The target is an SIS domain-containing protein from Actinomycetes, possibly a single domain of a larger chain. Its site combines a largely nonpolar patch, several charged neighbors and a C-terminal loop.

Target sequence: MDRTPSASSGTADPAPAGGPGALMRSEIAEQPGRWSDLLTTGHDALEQASALLRDARPELIVLAARGSSDHAAQYAQYLVHHRLGIPAMLATPSSISQDAGHLTYPRAVMVAVSQSGQSPDLLATVEDARAGGVPVIAVSNDASSALAGLADVHVDVGAGPERSVAATKTYTGEVLALRQLVMGASGGPELDVDGLLASARAVLAAMDEQAVAAAAALDRADRVLVVGRGLSMGSAKEGALKLMETCALAASGWSAADATHGPLGQVVEGTTVLALTAGARSRDSVLELARAAAAQGGRVVTVLDDARLDGVDDGWARGVLPRPADDLAPLLEILPIQRVALELALRRGLDPDHPRGLRKVTLTR

Starting minibinder, 79 residues: NDLYDIMKDVLETSGLMDNVPPESEEEVDERLKELASPDGEVDLGEIFEQAEKFDIDAEEFLELFLNEVAAARRAARRQ

Predicted complex (target, then binder):
Amino acid sequence: MDRTPSASSGTADPAPAGGPGALMRSEIAEQPGRWSDLLTTGHDALEQASALLRDARPELIVLAARGSSDHAAQYAQYLVHHRLGIPAMLATPSSISQDAGHLTYPRAVMVAVSQSGQSPDLLATVEDARAGGVPVIAVSNDASSALAGLADVHVDVGAGPERSVAATKTYTGEVLALRQLVMGASGGPELDVDGLLASARAVLAAMDEQAVAAAAALDRADRVLVVGRGLSMGSAKEGALKLMETCALAASGWSAADATHGPLGQVVEGTTVLALTAGARSRDSVLELARAAAAQGGRVVTVLDDARLDGVDDGWARGVLPRPADDLAPLLEILPIQRVALELALRRGLDPDHPRGLRKVTLTR
Amino acid sequence: NDLYDIMKDVLETSGLMDNVPPESEEEVDERLKELASPDGEVDLGEIFEQAEKFDIDAEEFLELFLNEVAAARRAARRQ
């Protein structure tokens, strides 16, 4: 059923391994292979989606998503601004389904992003847009879904069944699909597929060596701020979500542009800042916030930076890659966070495949 | 039950209940009591499932809830 990775683990082992976090571990490891599948067997659907977007010549792109798919949509919003130079808005499904009834759009294309393709509010949003003559592209992990049936083009992200509650491979599949759709519509540079896959494998291999120690260090944090900007904003929110839902760790994703009076005012000893510094465009502002947090007693960890930095002692997957292109950094920078979230959950005695809530919420620790 | 009180306070003070119809507020309250076990445990995966049913932003609720719990633990350590 599931295209489980590694024939060697499936053919050489008489009893498949299980145990806490086994689903999440396998699904994280699957990502480079699933990206390859999307880029090869999914190529025609990606091209159809790009062609629809190109031919419509939209004045506005409406991104409709809920939950973790909203983080992929936020990435796409910045990419649309950057590559197509037109507005992109994030739709609020409840506003359409409950309040407005029917929206009149300028010349628009809707891109609906959903893992299952079954959310009633999202479906109502898509139906309303179609009634108004708006072409719809759907990005989901289920070609048989109601959403796929409503769309003019459906892009199946091809992640396969995601059995862990904490989404990993479906999320990055959505990000990659959205990247390819926008880059195809804008005439962007051809993707170096082998380079991307090699980069992802290198990052995962580095985290195989680093994640246990990184989780042990992160376990001391009372609160985690994941800081990005622009194209990495979705990664910041997704990274925080993984820590919250697998480890019950207090976390928030923030833009370096917005952090001066909100989260920076809350940084004390016990706060850890995960600084998303892989993308060149955002790096300096993220580091500026991170250094200010360190000056207030916070701990700073860079994620996927290419260099050692004065005043920043810790880094995950540091120097593993040359600096990735800004639009590819979100696919790569989330991988260390997924791996550390897995190991931290295991360290805390939790099973991230079935994240039970806080076993006991005590006022002392 | 401290977990129930924290969950209820977060929903009430954050405005996350604004989209829940009035006739459903009692059902949300009863569900919160069920999620907050006598041992002070809650199933975070079930919170996400139930939040979708009631159009509560589960990510925002979880963020606020976990930060409130962390603050309570921090206060307890200082005593």

The binder's helix 4 lays L62, E63 and L66 against target M244, and its R74 and R77 form salt bridges with target D222. Binder E41, in the loop before helix 3, touches K360 in the target's C-terminal loop. All structures and binding effects here are computed estimates, and confirming them would take experiments.

The first variant is L62M, at a helix 4 leucine resting on target M244. Computed binding goes up, and this becomes the current lead. The methionine keeps that contact, while elsewhere binder D43, E49 and F65 pick up target G357, R356 and V361, respectively. A more flexible side chain may let the binder settle against the C-terminal loop.

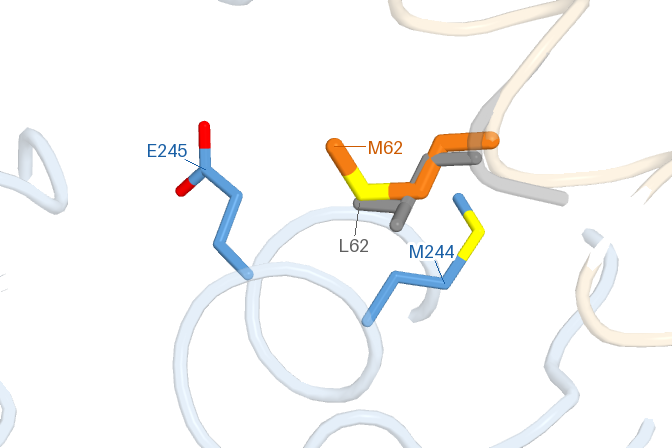
L62M beside target M244 and E245, with the old side chain gray, the new one orange and target residues blue. These views use one predicted model apiece and draw its polar contacts as dashes; some don't hold up in repeat predictions, and the text doesn't count them.

D43E/F48M changes a loop aspartate that touches target R356 and hydrogen-bonds to the G357 backbone, plus a helix 3 phenylalanine with no lasting target contact. The pair is predicted to strengthen binding and is carried forward. Binder E43 hydrogen-bonds to the backbones of target G357 and R359 and lies against K360, while binder M48 only grazes R359. Glutamate's longer reach is a plausible cause, though the two substitutions are not separated here.

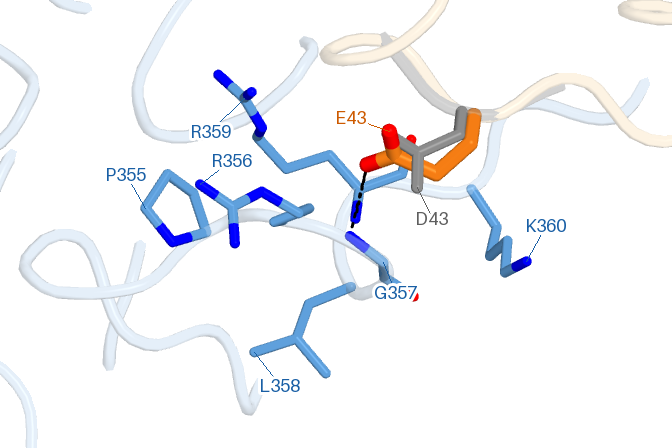
D43E beside the target loop from P355 to K360.

M48Q replaces the methionine that grazes target R359. It is expected to hurt, so M48 stays. Glutamine makes equally little contact, but binder M62 loses target M244 and E245. A nonpolar residue at position 48 may support the interface indirectly, through the binder's own packing.

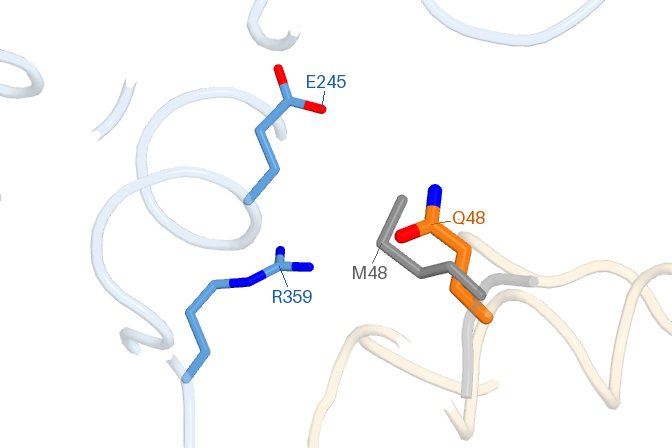
M48Q with target E245 and R359.

In V42Y/E63S, the loop valine being replaced shares a backbone hydrogen bond with target V361, and the helix 4 glutamate touches target M244 and hydrogen-bonds to S252. The result is a large predicted loss. Tyrosine rests on target V361 without the backbone bond, and serine bonds to the target A251 backbone instead of S252. Binder E43 also loses its bonds to target G357 and R359, suggesting a disturbed pairing of the loops, though either substitution could be responsible.

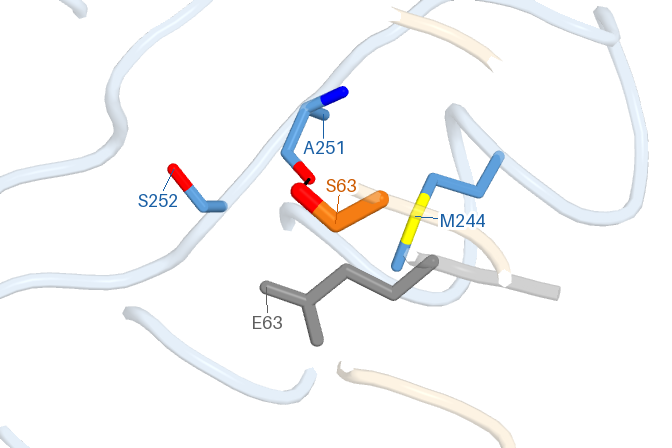
E63S with target M244, A251 and S252.

E43Q removes the charge from the glutamate that bonds to the backbones of target G357 and R359. The calculation disfavors it. Glutamine only brushes target R356 and R359, and binder E63 and N67 lose hydrogen bonds as well. Since the size hardly changes, the carboxylate probably matters: it accepts bonds from backbone NH groups and complements this positively charged loop.

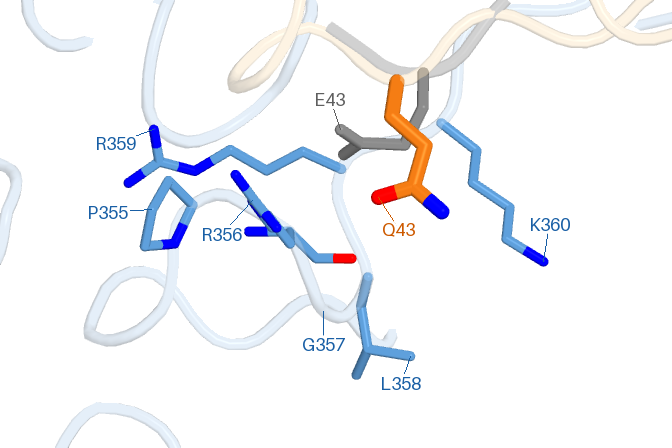
E43Q alongside target residues P355 to K360.

A70M enlarges a helix 4 alanine in faint contact with target D222 and A250. Computed binding goes down sharply. No reliable bound arrangement emerges, so new contacts cannot be read. There may be too little room for methionine where the helix approaches the target.

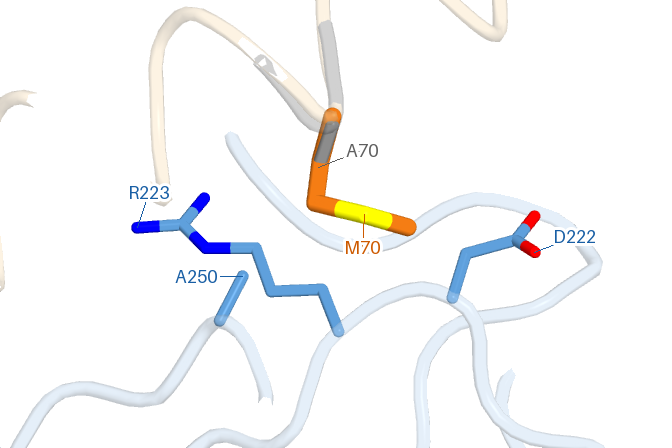
A70M, laid onto the earlier design's pose, with target D222, R223 and A250.

E43K/M62I reverses the charge facing target G357 to K360 and puts a branched side chain in place of the methionine on target M244 and E245. This is predicted to weaken binding greatly, and the binder's placement becomes uncertain. Lysine could be repelled by the basic loop, and isoleucine could fit the helix poorly, but their shares are unknown.

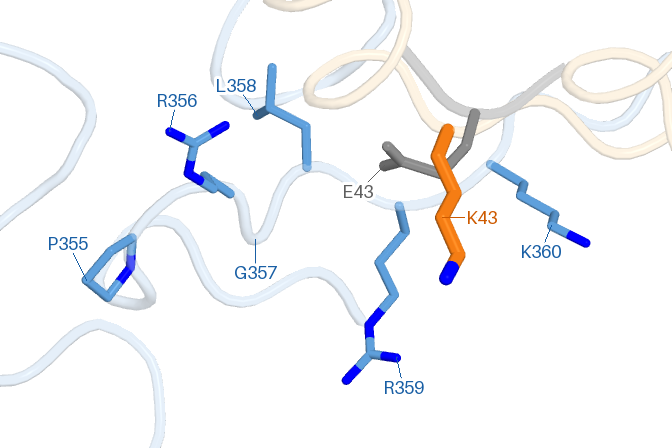
E43K with the target's P355 to K360 segment.

N19S/M62R alters a loop asparagine that skims target S94, S95 and Q98, along with the same methionine on M244 and E245. It is strongly disfavored by the calculation, which finds no dependable complex. Burying arginine's charge against target M244 may be costly even with E245 nearby, although N19S could contribute.

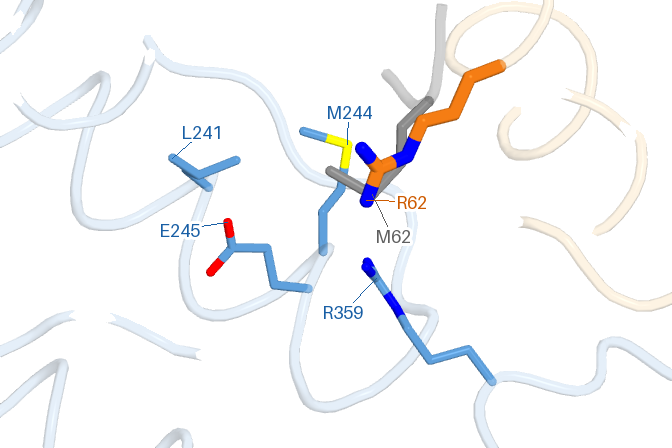
M62R with target L241, M244, E245 and R359.

V42M/R77T replaces the valine whose backbone pairs with target V361 and the helix 4 arginine that bridges to target D222. A large predicted loss follows. Threonine makes no stable contact, the backbone of binder M42 pairs with target G357 instead, and binder E43 loses its hold on G357. The shifted loop pairing, the missing salt bridge or both may account for the drop.

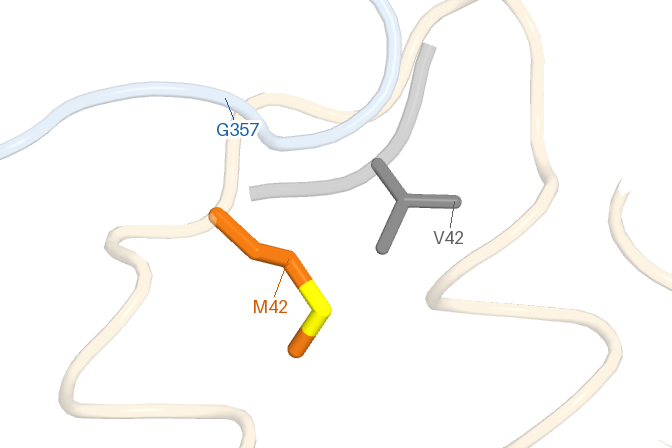
V42M near target G357, with the old binder laid onto the new pose.

I47M/A76R changes residues in helices 3 and 4, neither in steady contact with the target. The calculation favors the pair, making this variant the current lead. Binder R76 now lies against target L363, while M47 still has no regular partner. Binder E41 gains contact with target T362 and loses its salt bridge to K360. Arginine's long aliphatic stem may help cover the leucine, but an indirect effect of M47 remains possible.

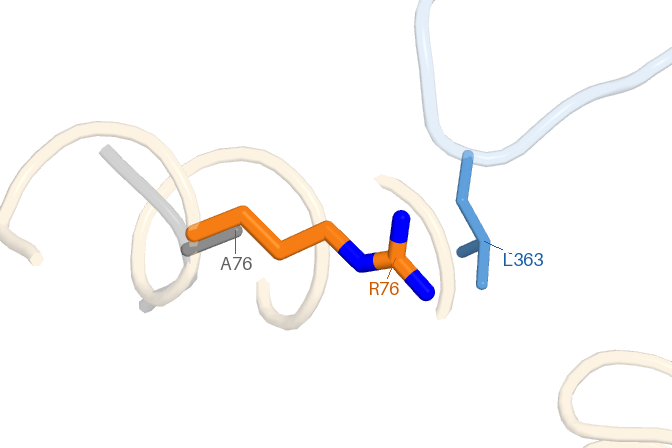
A76R next to target L363.

E41D/R73N shortens a loop glutamate touching target K360 and T362, and a helix 4 arginine that bonds to the target T362 backbone and touches L363 and R365. Computed binding is essentially unchanged, and the current lead stands. Aspartate keeps the K360 contact, while asparagine retains the T362 bond and adds bonds to target T364. The new interactions may simply offset those given up.

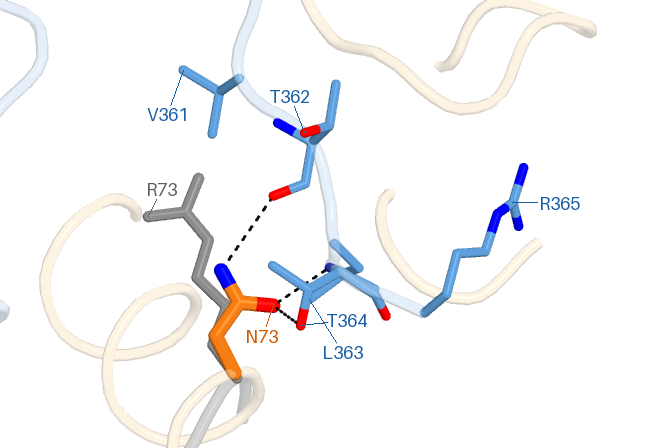
R73N beside target residues V361 to R365.

L66F/R74F puts two aromatic rings on helix 4. The leucine sits among target M244, A248, A250 and V361, and the arginine touches target V268 and bonds to the E269 backbone. The pair is expected to hurt badly, and the binder cannot be placed with confidence. A ring may overfill the leucine's space, and phenylalanine cannot supply arginine's side-chain hydrogen bond; either could matter.

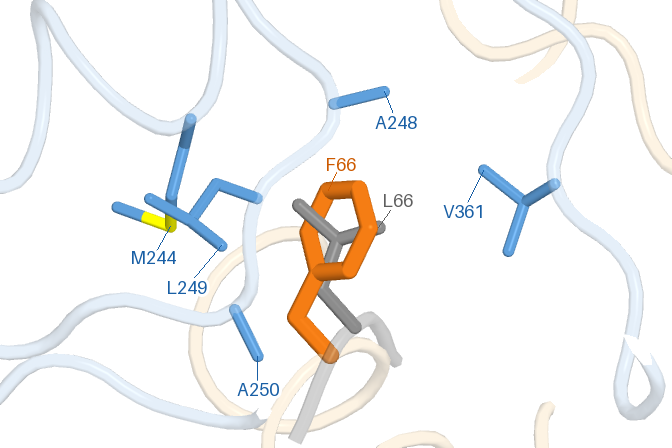
L66F among target M244, A248, L249, A250 and V361.

E63L/R74K replaces the glutamate bonded to target S252 and the arginine at target V268 and E269. Computed binding goes down steeply. Leucine touches target M244 and A250 through S252 without the hydrogen bond, lysine forms a salt bridge with target D222, and binder M62 loses target E245. The added contacts apparently do not make up for the original polar ones, though neither substitution is tested alone.

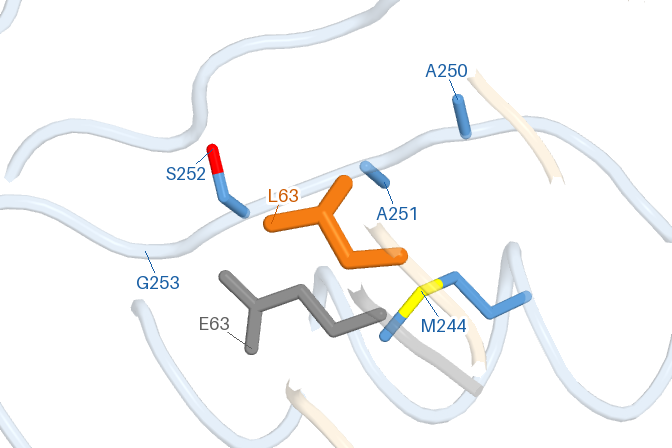
E63L with target M244 and A250 to G253.

L3M/G45N changes a helix 1 leucine on target L363 and a helix 3 glycine that just reaches target R359. It is predicted to weaken binding and is not kept. Yet methionine spreads over target V361 to L363, and asparagine bonds to target R359 and the P355 backbone. Binder N19 loses its bond to target S94, but the contacts do not clearly explain the result.

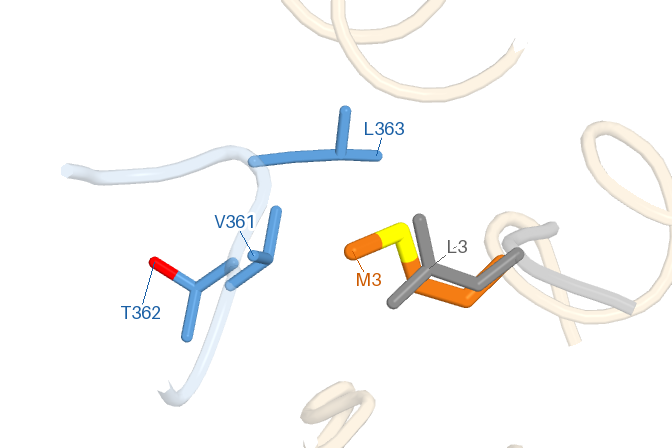
L3M beside target V361, T362 and L363.

The best design overall carries D43E/I47M/F48M/L62M/A76R, a large predicted gain over the start, with a confidently modelled interface.

Final sequence: NDLYDIMKDVLETSGLMDNVPPESEEEVDERLKELASPDGEVELGEMMEQAEKFDIDAEEFMELFLNEVAAARRARRRQ

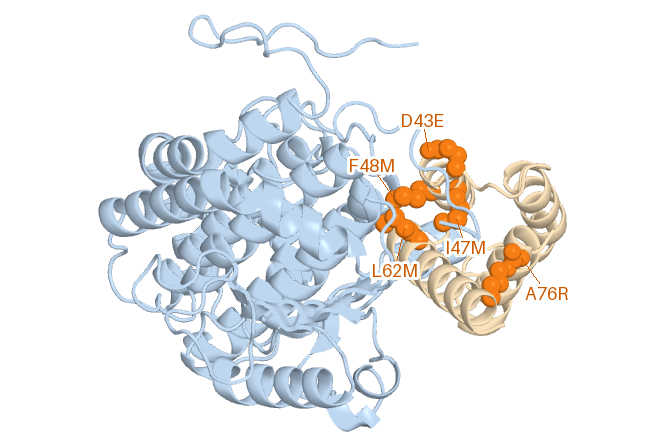
The final complex, with the target pale blue, the binder pale orange and side chains that differ from the start as orange spheres.

The predictions favor a binder that covers the target's M244 patch with a helix while holding its C-terminal loop. On binder helix 4, this means flexible methionine at 62, leucine at 66 and a small residue at 70. Polar contacts surround them: binder E59 with target H71, E63 with S252, N67 with R223, R74 with the E269 backbone and R77 with D222. Binder positions 63, 66, 74 and 77 are changed only in pairs, and 59 and 67 never, so their preferences are less certain.

Along the target's basic loop, the calculation favors glutamate at binder position 43 and an intact backbone pairing between binder V42 and target V361. At binder position 48, methionine is preferred to glutamine despite scant contact. Binder R76, favored together with M47, adds cover over target L363, while positions 41 and 73 jointly tolerate shorter polar residues. The predictions argue against removing the negative charge at 43 or adding bulk at 70 and, more tentatively, against a charged or beta-branched residue at 62, a ring at 66, larger residues at 42, or giving up the polar contacts at 63, 74 and 77. Extra contacts alone do not ensure a predicted gain.